The target is 3-demethoxyubiquinol 3-hydroxylase from Alphaproteobacteria.

Target sequence: MDFKERTLNKERIEEIIRVDHAGEHGATAIYKGTLDILNLYGDEETKRIIKEMAEGEKKHVNEFNKLIKDRSIRPTALLPFWKITGYSLGALSAIYGKQAIMACTEAVEEVIDKHYSNQIEELEESGFEKDLLESIKEFHAEEVEHETIARQEGGEASPFISFFKDVVRFGCRGAIKISEKI

Starting nanobody, numbered sequentially along its chain: QVQLQESGGGLVQAGGSLRLSCTTSGFTSSIFVVSWFRQAPGEEREFVGAIYWITGYTYYADSVKGRFTISRDNAKNTFYLQMNSLKTEDTAVYYCAAAKYNVKDLPPPEEYDYWGQGTQVTVSS

Computed backbone of the complex, before any changes:
């Protein structure tokens, strides 16, 4: 066994778990912000859709909380910031209505979809961490369903909604890069 | 091997109800969506509705929204299409179909990987 290769793989695995932990907490915060507004004056169908997505995320969060604890991995130092930012984004989207909610969700899930796809490829090539790989594949499949549902429920995007999605994508990509390192 | 079998078709009066079943076998975690299609004589297959494999979220064509409901029974490996307030234009052969994971949108009919044999629904006036 190559000690140098094991050390490199351990550090990268910790980065993967750290960023995924942050992402799942961020996504949960987005849904919570959205639901808090929808509970006040949102339509029941939109609330049902988002509530179901949020419930699906609980398994993801619990798994990464467990991995962080069991492997003594440092969570991102920015976790509270991402939670507050996610909550605010979710709540603001809900204030603007169903199309903004679904656009936000679609944009976030699209970034997560690509992010998990890259991690799956990386883990498959390494041959290590088969249990982690299986978990990420399962979570990825669920996030792809969320992305598809959000796209379908959002309908045809206006130029403003399209720009909004671009901003969300850019912000999410940045948050992922920072959370891997910090 | 993935297999799908429809049942429950038949003759029903307009305004009536009918429940179709799609019994599945060999399904794996690679299945993304199970959908119902219908085809009237001389027409192309028309999407009716879908149920996503993991979330169970349902989506319906506008022509049937509010009248048709898709559900599943995991214990029986069966998906259902409950059709209420049936109209003569609902007369068609109904198919269930499944598509594998790796799609971002509901696939068009030609991209579904597995198809059942179809069951005839006839709505009389």
């Amino acid at each position: 066994m190559d000690f140098k290769e094991r050390t490199l793989n351990k550090e990268r695995i910790e980065e993967i778990i750290r960023v995924d932990h942050a992402g799942e907490h961020g996504a949960t915060a987005i849904y919570k912000g959205t639901l808090d507004i929808l509970n006040l004056y949102g339509d029941e169908e939109t609330k049902r859709i988002i509530k179901e997505m949020a419930e699906g995320e609980k398994k993801h969060v619990n798994e990464f909380n467990k991995l962080i604890k069991d492997r003594s991995i440092r969570p991102t130092a920015l976790l509270p910031f991402w939670k507050i930012t996610g909550y605010s984004l979710g709540a603001l989207s809900a204030i603007y209505g169903k199309q903004a909610i679904m656009a936000c969700t679609e944009a976030v899930e699209e970034v997560i979809d690509k992010h998990y796809s890259n991690q799956i490829e990386e883990l498959e090539e390494s041959g290590f961490e088969k249990d982690l790989l299986e978990s990420i594949k399962e979570f990825h499949a669920e996030e792809v369903e969320h992305e598809t549902i959000a796209r379908q429920e959002g309908g045809e995007a206006s130029p403003f909604i399209s720009f909004f999605k671009d901003v969300v994508r850019f912000g999410c990509r940045g948050a992922i890069k920072i959370s891997e390192k910090i | 091997q993935v297999q799908l079998q429809e049942s429950g078709g038949g003759l029903v009066q307009a305004g009536g109800s009918l429940r179709l079943s799609c019994t599945t076998s060999g399904f794996t975690s690679s299945i993304f969506v199970v959908s119902w299609f219908r085809q009237a004589p001389g027409e192309e297959r028309e999407f009716v509705g879908a149920i996503y494999w993991i979330t169970g979220y349902t989506y319906y064509a506008d022509s049937v929204k509010g009248r048709f409901t898709i559900s599943r029974d995991n214990a029986k490996n069966t998906f259902y299409l409950q059709m209420n307030s049936l109209k003569t234009e609902d007369t068609a052969v109904y198919y269930c179909a499944a598509a594998k994971y790796n799609v971002k949108d509901l696939p068009p009919p030609e991209e579904y990987d597995y198809w059942g044999q179809g069951t005839q629904v006839t709505v009389s006036s």

All structures and changes in binding described here are computed predictions, not measurements.

## Variant 1

Changing the binder's tyrosine 52 to isoleucine, in CDR2, is predicted to be strongly damaging. Tyr52 rests against target Glu145, Thr148 and Ile149, whereas the variant cannot be placed reliably on the target. A shorter, branched side chain may be unable to cover this helical surface as a flat ring does.

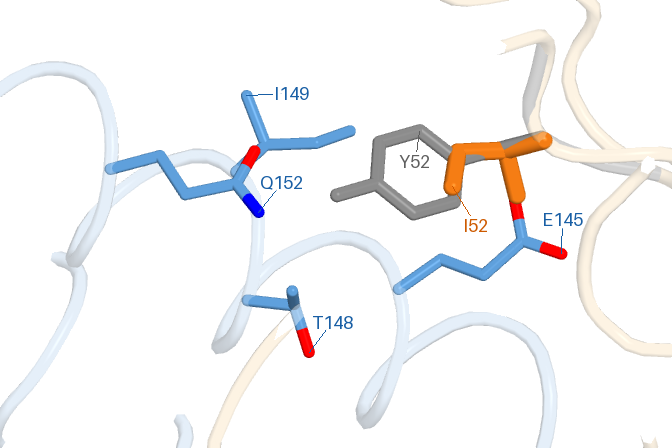
Tyrosine 52 (gray) to isoleucine (orange), with the variant overlaid on the earlier pose and target Glu145, Thr148 and Ile149 in blue. Here and below, any dashes link polar atoms that lie close in one sampled model; some don't hold up in repeat predictions, and the text doesn't count them.

## Variant 2

The CDR2 edit threonine 55 to proline is predicted to be very damaging. Thr55 hydrogen-bonds to target Glu145 through both backbone and side chain, and the variant has no dependable bound structure. Proline lacks both an amide hydrogen and a hydroxyl, which probably leaves that carboxylate short of partners.

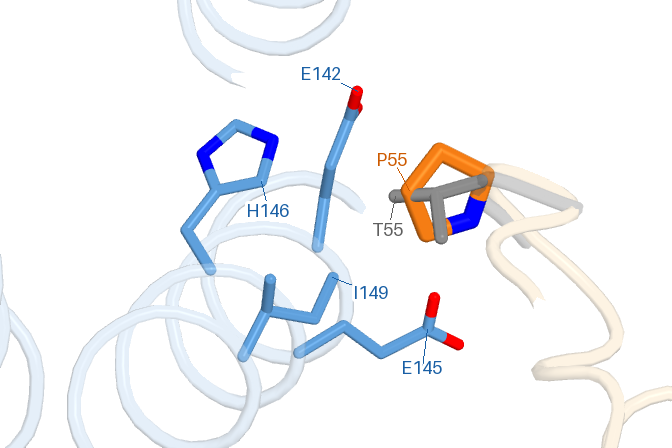
Threonine 55 to proline, overlaid on the earlier pose, with target Glu142, Glu145 and His146.

## Variant 3

Changing isoleucine 54 to lysine, also in CDR2, is predicted to be damaging. Ile54 contacts target Ala141, Glu142 and Glu145, and its backbone hydrogen-bonds to Glu145. Although lysine might seem to suit these acidic neighbours, the variant's placement is uncertain, suggesting that nonpolar packing matters more here than opposite charge.

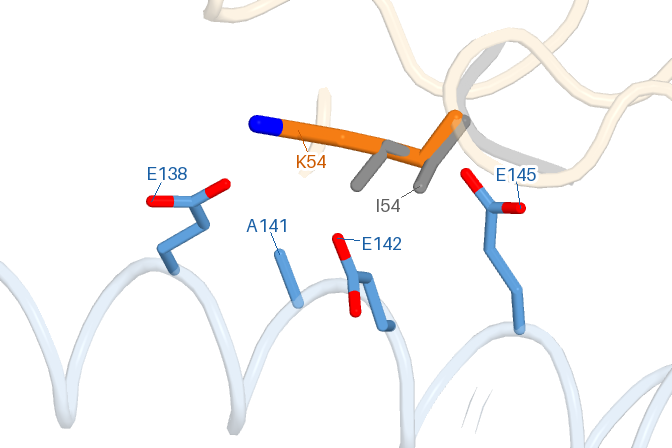
Isoleucine 54 to lysine, with target Glu138, Ala141, Glu142 and Glu145.

## Variant 4

The edit tyrosine 52 to phenylalanine is predicted to be advantageous and is carried forward. The ring still meets target Glu145, Thr148 and Ile149. Elsewhere, binder Tyr59 gains a hydrogen bond to the backbone of target Ile149, and binder Asp105 settles against target Arg151. Removing the hydroxyl may preserve aromatic packing while avoiding the cost of burying a polar group.

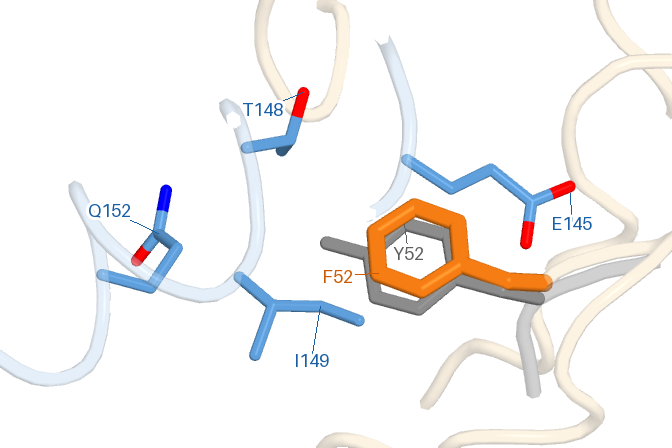
Tyrosine 52 to phenylalanine, with target Glu145, Thr148 and Ile149.

## Variant 5

In CDR3, changing lysine 104 to tyrosine is predicted to be damaging relative to the best design so far. Backbone hydrogen bonds to target Thr148 and Arg151 persist, but a salt bridge with target Asp113 gives way to packing against Asp113 and Val144. The ring apparently does not make up for the lost charge pair.

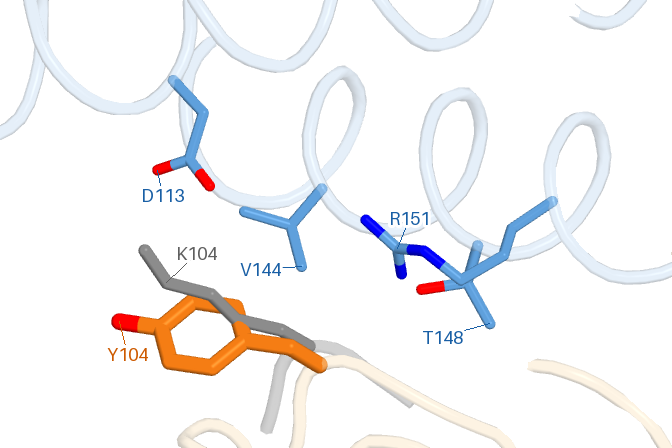
Lysine 104 to tyrosine, with target Asp113, Val144, Thr148 and Arg151.

## Variant 6

Changing tyrosine 57 to methionine, in CDR2, is predicted to be strongly advantageous, and the edit is kept. Tyr57 contacts target Ile49 and Ile149 and hydrogen-bonds to Glu153; Met57 instead lies against Glu52, Met53 and Ile149. A flexible, nonpolar chain plausibly fits better between these helical segments.

Other contacts also shift. Binder framework residue Lys65 forms a salt bridge with target Glu153 but approaches the like-charged Lys98, and binder Thr55 reaches target Glu142. The binder loses hydrogen bonds from Tyr59 and the Trp53 backbone, along with Ile54's contact with target Ala141.

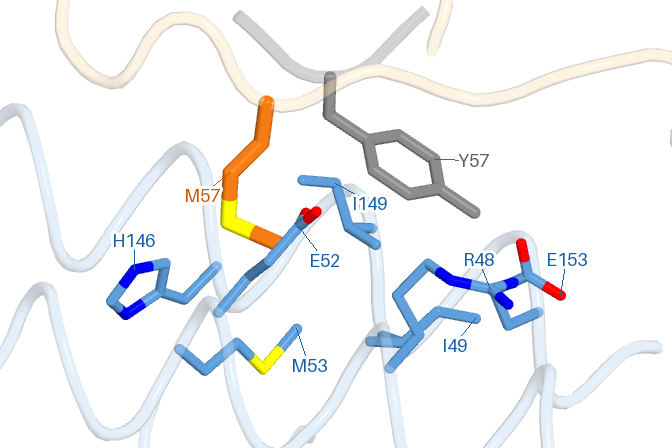
Tyrosine 57 to methionine, with target Ile49, Glu52, Met53, Ile149 and Glu153.

## Variant 7

The CDR2 edit tryptophan 53 to glutamine is predicted to be tolerated, with no clear change, and is not adopted. Both residues only graze target Glu145, so this side chain probably contributes little to the interface.

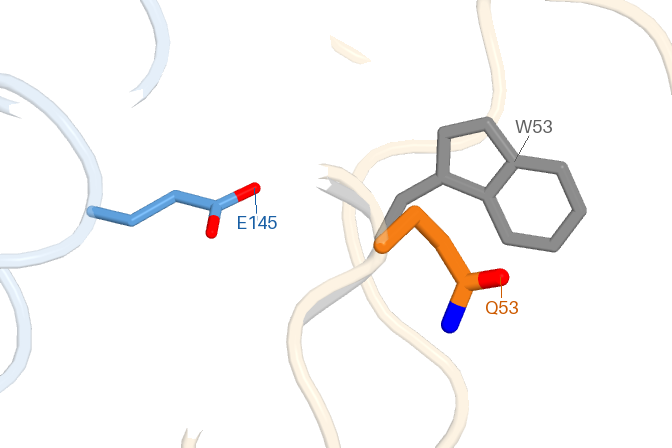
Tryptophan 53 to glutamine, with target Glu145.

## Variant 8

Changing isoleucine 54 to leucine is predicted to be neutral, so Ile54 stays. Leucine keeps the contacts with target Glu142 and Glu145, including the backbone hydrogen bond, and adds Ala141. Binder Met57 and Tyr101 also reach target Ile49 and Val144, respectively, showing that additional contacts need not improve a prediction.

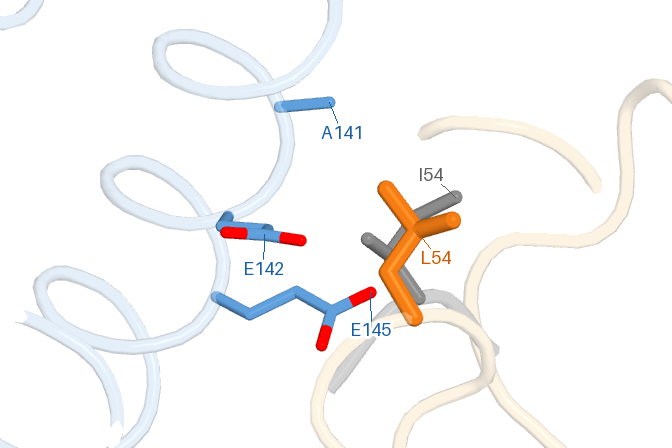
Isoleucine 54 to leucine, with target Ala141, Glu142 and Glu145.

## Variant 9

Reverting phenylalanine 52 to tyrosine, now alongside Met57, is predicted to be strongly damaging. Both rings touch target Glu145, Thr148 and Ile149, so the contacts do not explain the difference. The direction agrees with variant 4 and supports the inference that a hydroxyl is unfavorable here.

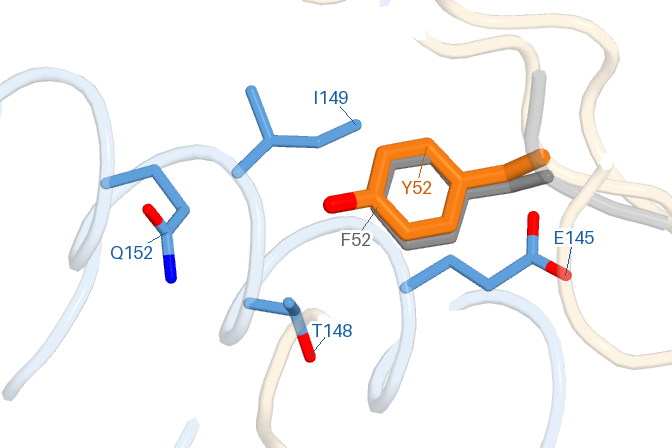
Phenylalanine 52 to tyrosine, with target Glu145, Thr148 and Ile149.

## Variant 10

In CDR3, aspartate 105 to serine is predicted to be tolerated but offers no gain and is not retained. Asp105 leans on target Arg151 and forms a salt bridge with it, whereas serine only brushes Thr148, Arg151 and Gln152. This charge pair appears dispensable.

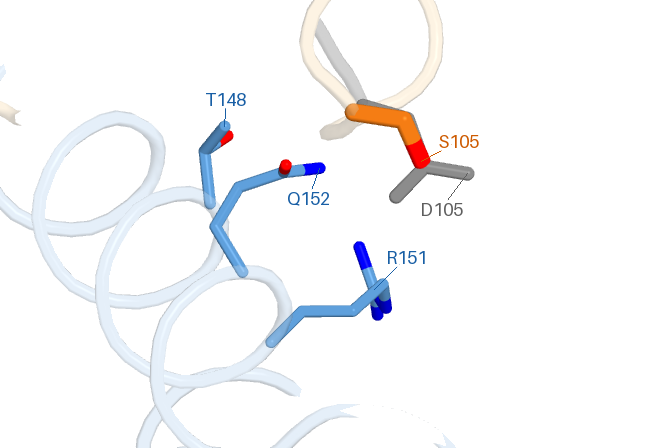
Aspartate 105 to serine, with target Thr148, Arg151 and Gln152.

## Variant 11

A strongly damaging effect is predicted for threonine 55 to tyrosine. Thr55 fits against target Glu142 and Glu145 and hydrogen-bonds to the latter, while no reliable complex emerges for the variant. Tyrosine also has a hydroxyl, but its bulky ring probably holds it too far out to reproduce this arrangement.

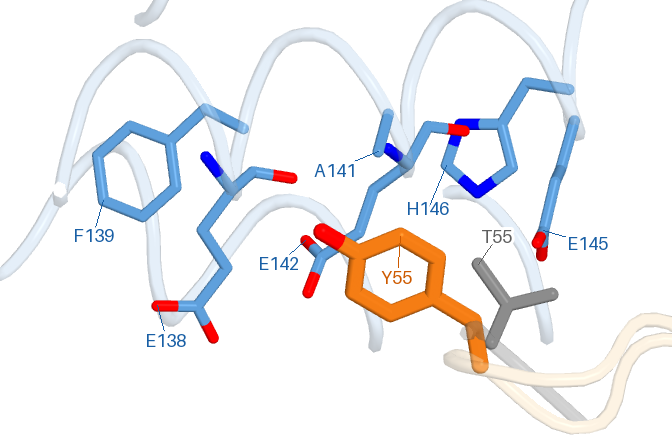
Threonine 55 to tyrosine, overlaid on the earlier pose, with target Glu142, Glu145 and His146.

## Variant 12

Changing leucine 106 to proline, in CDR3, is predicted to be highly damaging. Leu106 contacts target Gln152, whereas proline has no consistent partner. The binder also loses the Lys104 backbone bond to target Thr148 and the Asp105 salt bridge to Arg151. Binder Tyr59 shifts from target Glu153 to Ile149, and binder Thr58 gains a backbone bond to target Arg48. Proline may both remove useful packing and distort the loop.

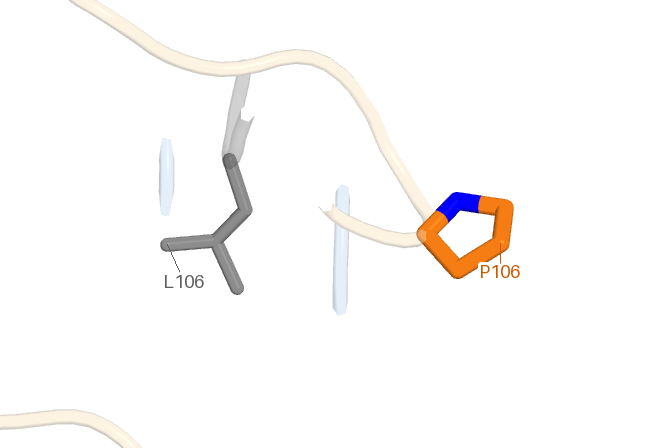
Leucine 106 to proline, with the earlier binder overlaid on the new pose and no target residue near enough to draw.

## Variant 13

The neighbouring edit, proline 107 to threonine, is predicted to be advantageous and joins the best design so far. Pro107 has no persistent target contact and threonine only skims Gln152, so the benefit is probably indirect, through a resettled CDR3. Binder Asn102 and Leu106 gain contacts with target Val144 and Thr148, respectively, and binder Asp105 hydrogen-bonds to target Gln152. The Lys104 bond to Thr148 and the Asp105 salt bridge disappear here too, so their loss alone is unlikely to explain variant 12.

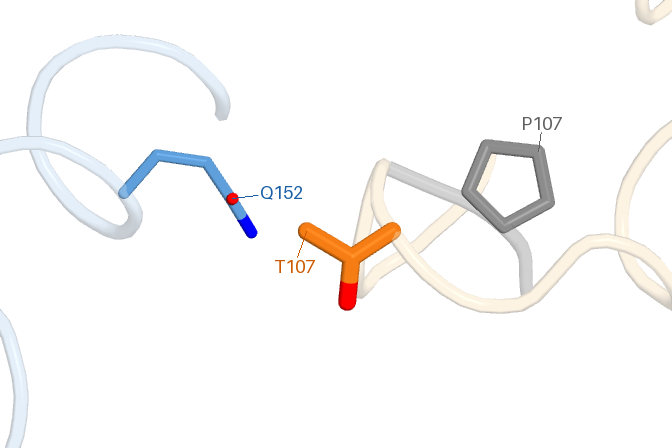
Proline 107 to threonine, with the earlier binder overlaid on the new pose beside target Gln152.

## Variant 14

The CDR3 edit asparagine 102 to tryptophan is predicted to be tolerated, leaving the best design so far unchanged. Both residues contact target Val144. Tryptophan adds a hydrogen bond to target Thr148, without evident net benefit.

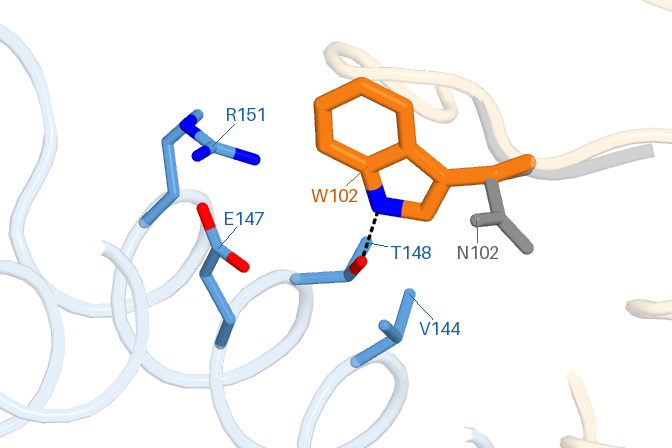
Asparagine 102 to tryptophan, with target Val144, Glu147, Thr148 and Arg151.

## Variant 15

An essentially neutral effect is predicted for asparagine 102 to methionine, which is not kept. Contact with target Val144 persists, while binder Lys104 loses its backbone hydrogen bond to target Arg151. A more hydrophobic side chain seems to offer little in itself.

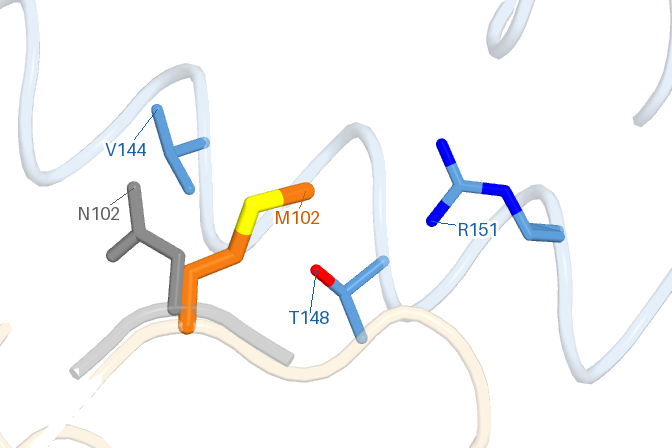
Asparagine 102 to methionine, with target Val144, Thr148 and Arg151.

## Variant 16

Changing asparagine 102 to proline is predicted to be advantageous, and the edit is retained. As with methionine, contact with target Val144 remains and the bond from binder Lys104 to target Arg151 is lost, so contacts do not account for the gain. Proline may hold the backbone in a shape suited to binding, which the other residues tried here would not enforce.

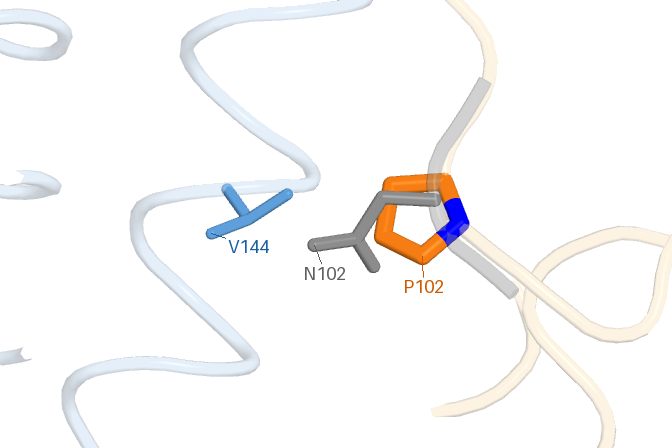
Asparagine 102 to proline, with target Val144.

## The design and its interface

The best design overall has this sequence: QVQLQESGGGLVQAGGSLRLSCTTSGFTSSIFVVSWFRQAPGEEREFVGAIFWITGMTYYADSVKGRFTISRDNAKNTFYLQMNSLKTEDTAVYYCAAAKYPVKDLTPPEEYDYWGQGTQVTVSS

It combines tyrosine 52 to phenylalanine, tyrosine 57 to methionine, asparagine 102 to proline and proline 107 to threonine. Together these edits are predicted to be strongly advantageous over the start, and the interface is modelled with confidence.

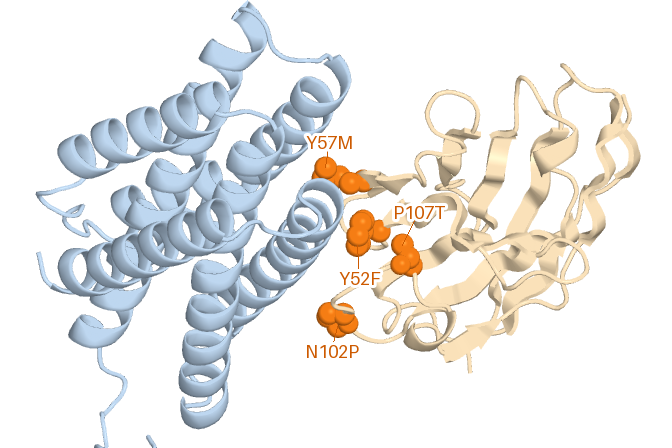
The whole final complex, with the target pale blue, the binder pale orange and the side chains that differ from the start as orange spheres.

The predictions favor a binder that covers the target helix around Glu145, Thr148 and Ile149, using CDR2 with support from Phe32 in CDR1. In CDR2, they favor phenylalanine at 52, an aliphatic residue at 54, threonine at 55 to hydrogen-bond with target Glu145, and methionine at 57 to reach target Met53 and Ile149. In CDR3, they favor proline at 102 beside target Val144, lysine over tyrosine at 104, leucine at 106 against target Thr148 and Gln152, and threonine over proline at 107. Positions 53 and 105 accept the smaller polar residues tried.

The predictions argue against isoleucine or tyrosine at 52, lysine at 54, proline or tyrosine at 55, and proline at 106. Although this target surface is rich in glutamate, they chiefly favor well-fitted nonpolar side chains around preserved hydrogen bonds to Glu145.